The target is the hydrogenase maturation factor HypA from Bacteroidota.

Target sequence: MHELSIALGIVKIAEDETAKAKATSVTKIELEIGVLSGIELDSLNFIWESAIKDTVLEFAEKEIVVIKGKGKCVDCDTEFEMENLFDPCPYCQSYFKAILQGKELRVKALEVI

Starting nanobody, numbered sequentially along its chain: EVQLLESGGGEVQPGGSLRLSCAASGFTISDYIMSWYRQAPGKQREWVSTISYSGLTDYAESVKGRFTISRDNAKNTLYLQMSSLRAEDTAVYYCAKIDLFSPGLELDFDFYWGQGTLVTVKP

Predicted starting complex, target first:
């Protein structure tokens, strides 16, 4: 999935929610994006201005909250911070883990007028 | 029912050009995000280009300046004009309809794929 598609999806959510609120534009949008989501933030920021032009987000303040990756080792039951999906458990070096967080991609909040 | 039928692939010399077509039925292409992806043998499918409902386009860095995505809404058809083709462009090219699904303000995407059309650039 590419960052333009992500930006366009965020625009659609913002337009739908603004219409539900019977508002005309968004003044602030807050996004939650996990470290393990595979999203390149620099790429998203690069295309963002083009994607939001002539939309309810055109003049919105954008805030991105980065959610740290967290896994739970299946073999030793330890929770550990993850920077990459393939990081092994730092205590027993197992690659078998459950992902507890870090795959988020969502609109956390919208402020509208 | 959603159907995507790619065509226009073939064998071409390095530096050559091809135009791929994707005839869509069961939906109106201008209402959706449409993309081209490609898959070389033994590799993962990779993104090539996207066109938005409003006509905003973007391209993978490896194809910028050489490929152009476009659509003809009257014919309900997506195009990829490829030029200055190179050996690394050899792949099966797939048309994709991307449907946004956003339960609870979380972004999720459903991909609908065509069967693909083969492009071979001779070494």
């Amino acid at each position: 999935m590419h960052e333009l598609s992500i930006a366009l999806g965020i625009v659609k959510i913002a337009e739908d929610e603004t219409a539900k609120a019977k508002a005309t534009s968004v003044t602030k949008i807050e996004l939650e994006i996990g470290v393990l989501s595979g999203i390149e933030l620099d790429s998203l920021n690069f295309i963002w201005e083009s994607a939001i032009k002539d939309t309810v987000l055109e003049f919105a303040e954008k805030e991105i909250v980065v959610i740290k990756g967290k896994g739970k080792c299946v073999d030793c039951d330890t929770e550990f911070e993850m920077e990459n999906l393939f990081d092994p458990c730092p205590y027993c070096q197992s690659y078998f883990k459950a992902i507890l967080q870090g795959k988020e991609l969502r609109v956390k909040a919208l402020e509208v007028i | 029912e959603v159907q995507l039928l790619e065509s226009g692939g073939g064998e071409v010399q390095p530096g050559g050009s091809l135009r791929l077509s994707c005839a869509a039925s069961g939906f109106t292409i201008s209402d959706y995000i449409m993309s081209w992806y490609r898959q070389a043998p033994g590799k993962q499918r990779e993104w090539v280009s996207t066109i938005s409902y409003s006509g905003l386009t973007d391209y993978a860095e490896s194809v910028k300046g050489r490929f152009t995505i476009s659509r003809d809404n009257a014919k309900n058809t997506l195009y990829l004009q490829m030029s200055s083709l190179r050996a690394e462009d050899t792949a099966v090219y797939y048309c994709a309809k991307i449907d946004l699904f956003s339960p609870g303000l979380e972004l999720d995407f459903d991909f609908y794929w065509g069967q693909g059309t083969l492009v071979t650039v001779k070494p």

Every structure and effect described here is computed by a predictive model rather than measured.

Trial 1 makes the mutation L56T in the binder's CDR2, where leucine rests against target L4, S50 and A51. Computed binding goes down, and the starting design remains the incumbent, the best so far. The variant cannot be placed reliably on the target, but the shorter, more polar threonine probably covers this largely nonpolar patch less well.

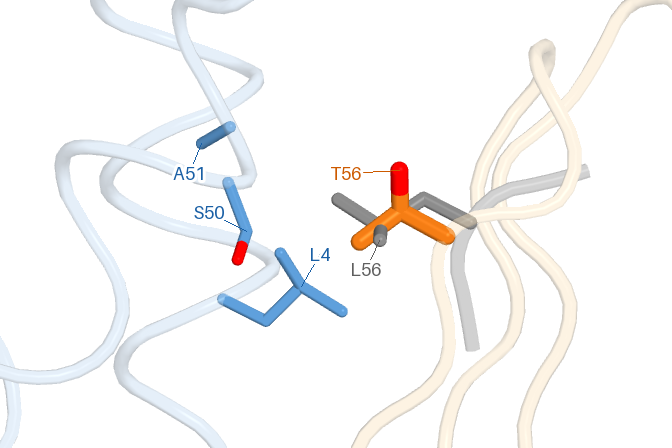
L56T beside target L4, S50 and A51, with the old side chain gray, the new one orange and target residues blue. The close-ups each come from a single predicted structure, whose polar contacts are dashed; the text follows the consensus of the predictions, so the two can differ.

Trial 2 tests T57Y at the neighboring position, which only grazes target L4. Predicted affinity is essentially unchanged, so T57 stays. Tyrosine also just brushes L4, suggesting that extra bulk here adds little to the interface.

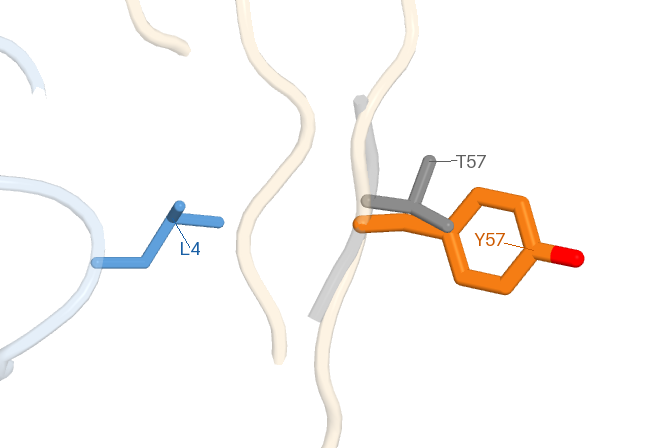
T57Y near target L4.

Trial 3 combines T50V in CDR2 with F109M in CDR3. The threonine contacts target L4, and the phenylalanine lies against target M1, S5 and I6. The pair is predicted to weaken binding and is dropped. No dependable structure emerges; losing the broad aromatic ring may matter, but the two effects cannot be separated.

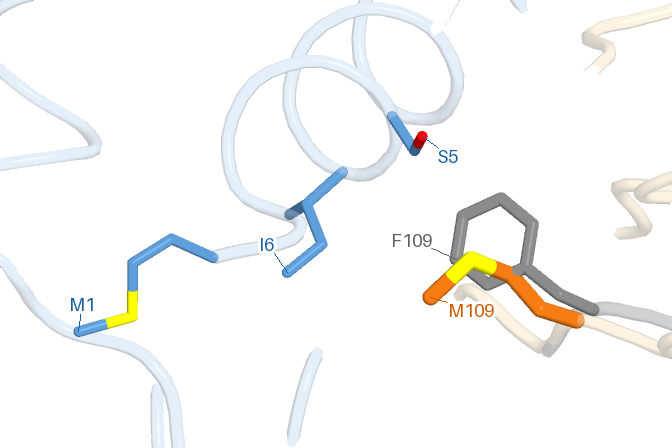
F109M with target M1, S5 and I6.

Trial 4 introduces L100R in CDR3, where leucine sits against G9 and K12 on a target helix. The variant is a poorer predicted binder and is set aside. Its placement is uncertain, though a positive charge beside target K12 could be unfavorable.

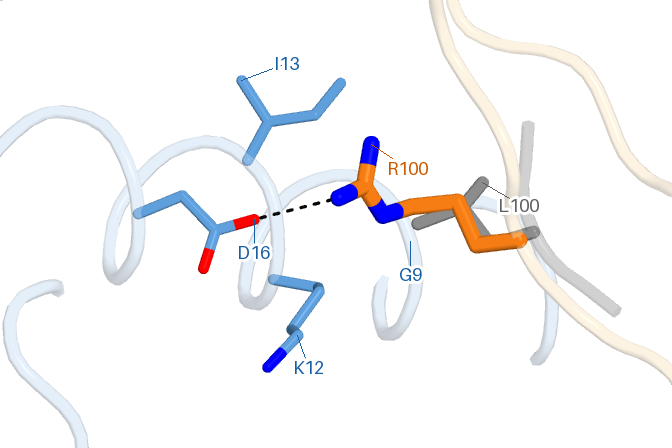
L100R with target G9, K12, I13 and D16.

Trial 5 makes L105F in CDR3. This leucine touches target E17 and V107, and its backbone hydrogen-bonds to that of V107, a strand residue. Computed binding holds about level, and the incumbent stands. Phenylalanine keeps the same contacts, so the larger ring seems to offer nothing extra.

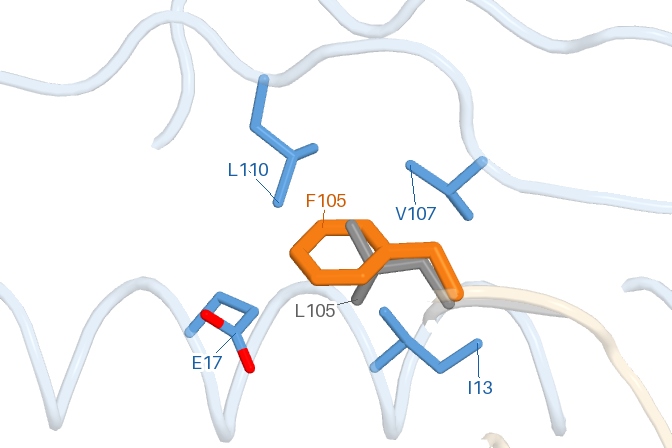
Binder L105F with target I13, E17, V107 and L110.

Trial 6 tests D58F, replacing a CDR2 aspartate that lies against target L4. Predicted affinity stays about the same, and D58 is retained. The ring reaches target L4, L8, S50 and A51, but binder L56 loses target L4 and S50, while binder framework residue W47 trades target H2 for M1 and L4. The phenylalanine appears mostly to take over surface that a neighbor already covers.

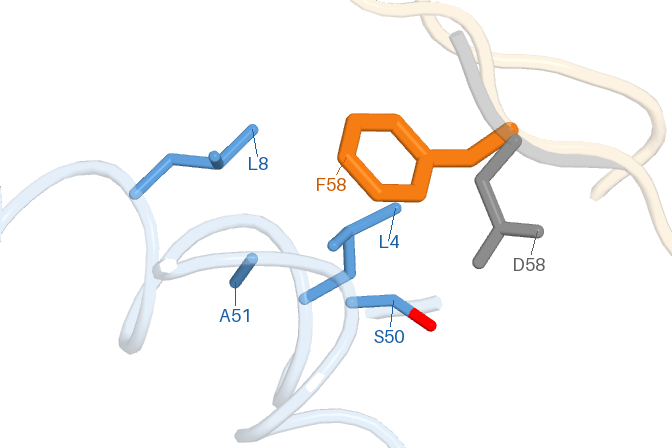
D58F with target L4, L8, S50 and A51, the old binder laid onto the new pose.

Trial 7 makes S52L in CDR2, where serine sits against target L8. The variant is expected to be a weaker binder and is not kept. The model settles on no clear arrangement, but the space beside L8 may suit only a small side chain.

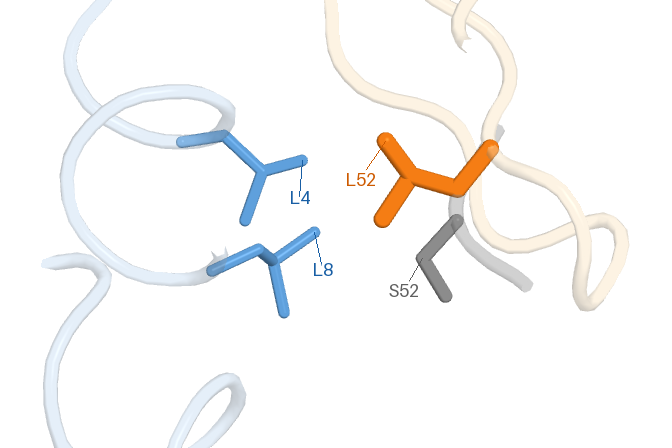
S52L beside target L4 and L8.

Trial 8 pairs L56G with F109W. The leucine covers target L4, S50 and A51, and the phenylalanine covers target M1, S5 and I6. Predicted affinity falls, leaving the incumbent in place. The new contacts are unresolved. Glycine removes a side chain and tryptophan demands more room, so either could be responsible.

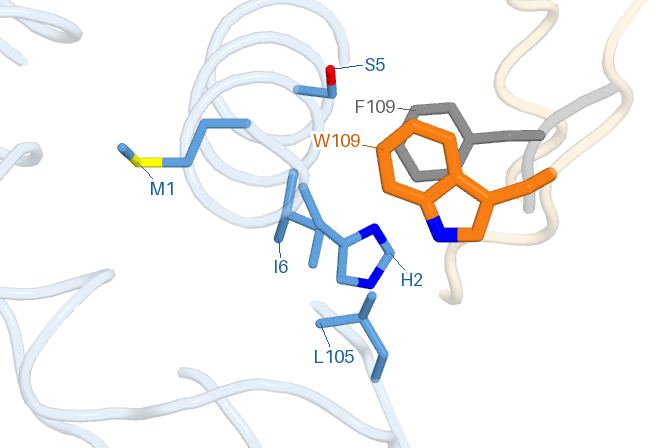
F109W with target M1, H2, S5, I6 and L105.

Trial 9 introduces L100I at the position facing target G9 and K12. The variant is a better predicted binder and becomes the incumbent. Isoleucine touches the same residues, so the contacts do not explain the gain. Its branch nearer the backbone may fit the helix better or steady the loop, while avoiding arginine's charge.

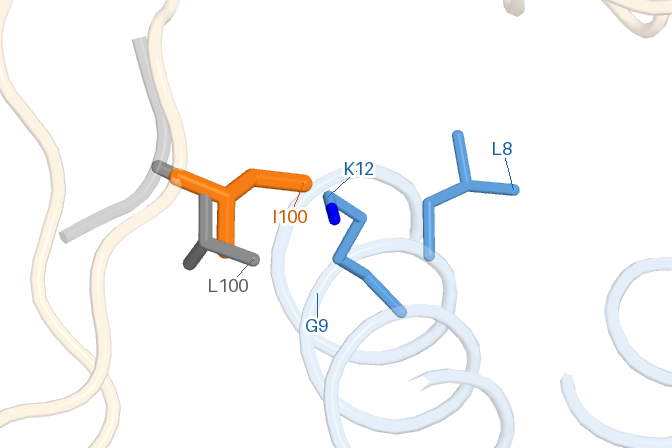
L100I with target L8, G9 and K12.

Trial 10 adds I33Y in CDR1 and T50W in CDR2, where the existing residues touch target L8 and L4, respectively. Computed binding goes down sharply, and both are discarded. There is no trustworthy pose to inspect, but two bulky rings could crowd the target helix.

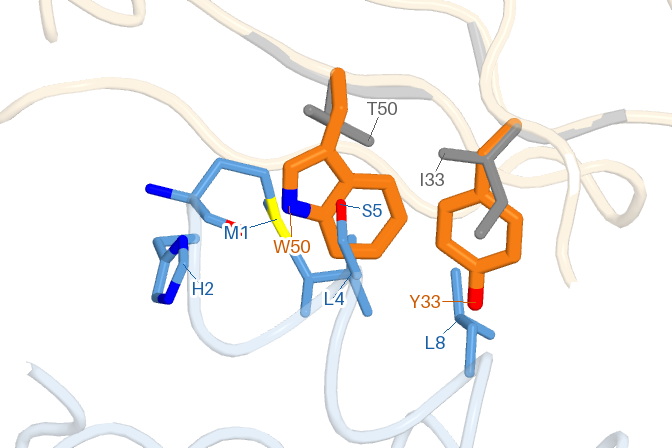
I33Y and T50W near target L4, S5 and L8, the variant laid onto the earlier design's pose.

Trial 11 combines T50N and L105I. The threonine meets target L4, while the leucine touches target E17 and V107 and shares a backbone hydrogen bond with V107. This is a much poorer predicted binder, and the incumbent stays. With the geometry uncertain, greater polarity beside L4 and altered branching beside the backbone bond are both possible causes.

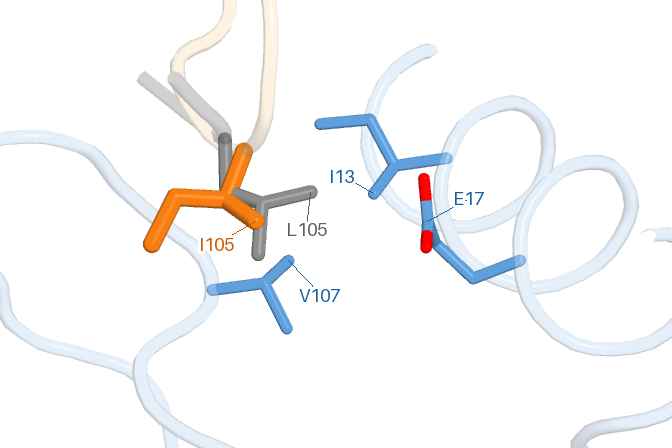
Binder L105I with target I13, E17 and V107.

Trial 12 repeats S52L, now alongside I100, with the serine still against target L8. Predicted affinity falls steeply, so S52 remains. Again the complex is poorly defined, but a loss in both backgrounds supports the idea that room here is limited.

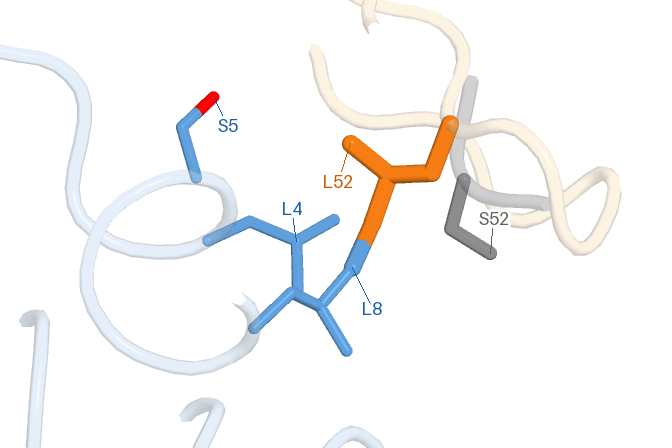
S52L with target L4, S5 and L8.

Trial 13 makes E106Q and L107H in CDR3. The glutamate forms a salt bridge with target R106. The leucine nestles among target I6, G9, I13 and L105, with a backbone hydrogen bond to that L105. The pair is predicted to weaken binding greatly and is rejected. No reliable pose results; removing the charge or putting a polar ring into a hydrophobic site could each be costly.

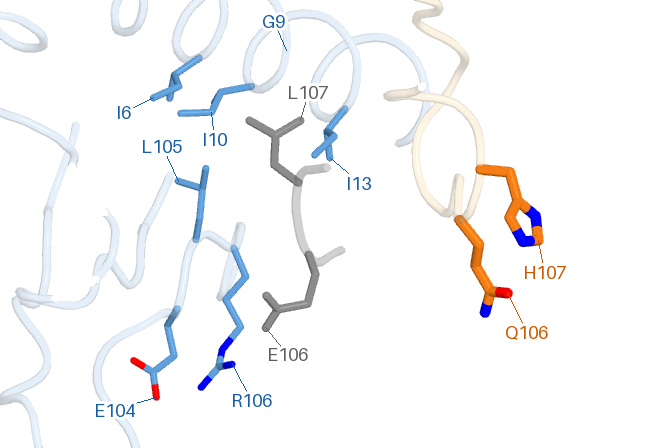
E106Q and L107H near target I6, I13, L105 and R106, the variant laid onto the earlier design's pose.

Trial 14 tests T57R with D58M. The threonine skims target L4, and the aspartate contacts it more fully. Computed binding goes down markedly, and neither is kept. The model cannot position this variant with confidence, and since each site tolerates an aromatic residue in the starting design, the cause is unclear.

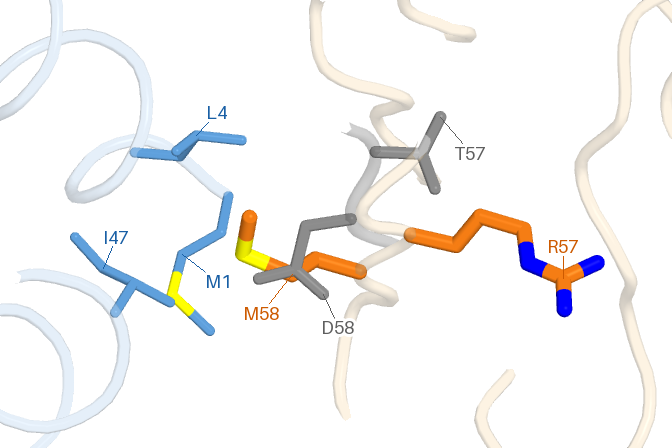
T57R and D58M with target M1, L4 and I47.

Trial 15 makes Y53W in CDR2, where tyrosine has no consistent contact with the target. Predicted affinity rises, and W53 joins I100 in the incumbent. Tryptophan lies against target L8, and binder L56 regains the contact with target A51 seen in the starting design. The larger ring probably reaches hydrophobic surface that tyrosine does not.

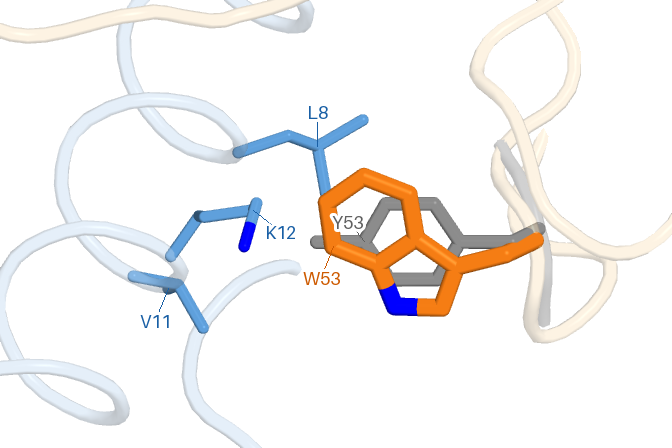
Y53W with target L8, V11 and K12.

Trial 16 pairs L105I with E106L. The leucine touches target E17 and bonds backbone to backbone with target V107. The glutamate forms a salt bridge with target R106 and a hydrogen bond to the backbone of target L105. The variant is expected to be a far weaker binder and is dropped. Its contacts cannot be read reliably. Losing the glutamate's polar interactions is a plausible cause, but L105I also features in trial 11 and may contribute.

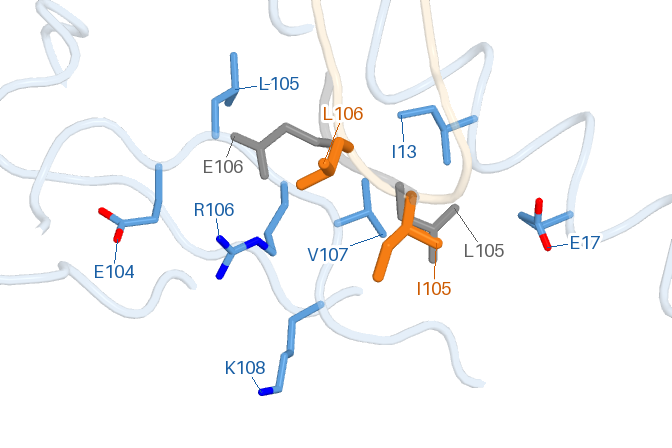
Binder L105I and E106L with target E17, L105, R106 and V107.

Trial 17 introduces L107P, replacing the leucine that contacts target I6, G9, I13 and L105 and hydrogen-bonds to the backbone of that L105. Computed binding goes down, so L107 stays. Proline loses I6 and the backbone bond, and binder E106 loses its own bond to target L105, although binder F109 picks up target G9. Proline has no backbone NH to donate, which likely undermines pairing with the target strand.

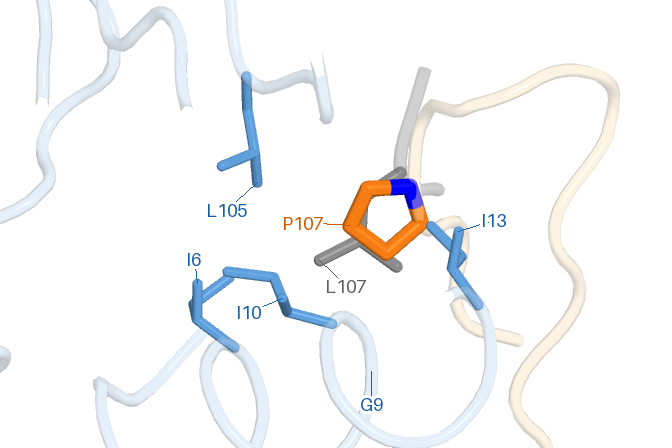
L107P with target I6, G9, I10, I13 and L105.

Trial 18 tests S52R at the serine beside target L8. The result is a far poorer predicted binder, and the incumbent holds. Arginine touches target L8 and A51 and hydrogen-bonds to the A51 backbone, but the binder shifts. Its W53 moves from target L8 to K12, its T50 and L56 lose target L4 and S50 respectively, and its W47 gains target L4. As with leucine, the side chain seems too large, here making contacts at its neighbors' expense.

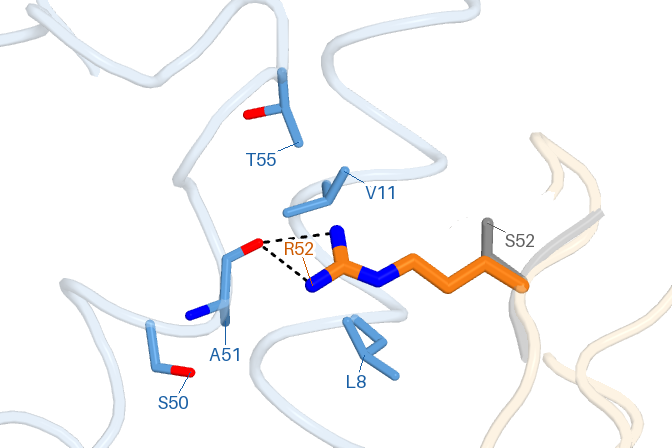
S52R near target L8, S50 and A51, the old binder laid onto the new pose.

Trial 19 combines D108H and F111V in CDR3, where neither existing residue steadily touches the target. The pair is predicted to strengthen binding, and both enter the incumbent. H108 makes no lasting contact and V111 only grazes target M1, while binder I98 now rests against M1 and binder E106 loses its hydrogen bond to target L105. An indirect adjustment of the loop is plausible, but neither mutation can be credited alone.

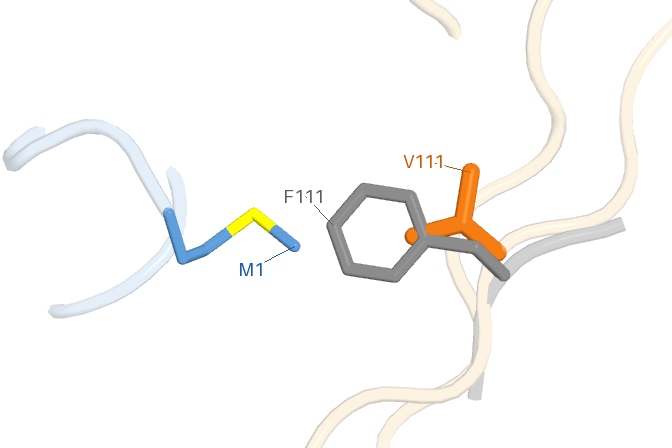
F111V near target M1.

The best design overall carries Y53W, L100I, D108H and F111V. It is a far better predicted binder than the start, with a confidently modelled interface.

Final sequence: EVQLLESGGGEVQPGGSLRLSCAASGFTISDYIMSWYRQAPGKQREWVSTISWSGLTDYAESVKGRFTISRDNAKNTLYLQMSSLRAEDTAVYYCAKIDIFSPGLELHFDVYWGQGTLVTVKP

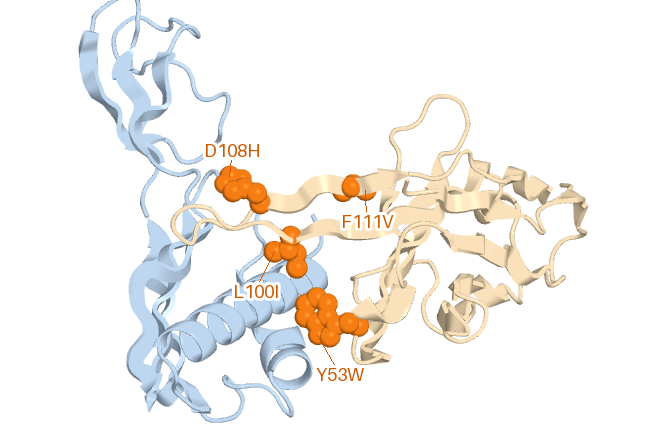
The final complex, with the target pale blue, the binder pale orange and side chains that differ from the start as orange spheres.

Against HypA, the predictions favor close, mostly hydrophobic coverage of the target's N-terminal helix. Binder I33, T50, S52, W53, L56 and D58 surround target L4 and L8. Here the preferred residues are a small serine at 52, a broad tryptophan at 53 and leucine rather than threonine at 56. In CDR3, isoleucine at 100 suits target G9 and K12, L107 fills the site between helix and strand, and F109 covers target M1, S5 and I6.

Along the target strand, the favored design keeps backbone hydrogen bonds from binder L105 and L107, plus the salt bridge from binder E106 to target R106. Support for retaining binder I33, T50, E106 and F109 is less direct, since they change only in pairs, and H108 and V111 are likewise supported only together.

The predictions argue against bulk at binder position 52, arginine at 100 and proline at 107. They show no benefit from aromatic rings at 57, 58 or 105, and they suggest that a new contact is worth little when it displaces a neighbor's.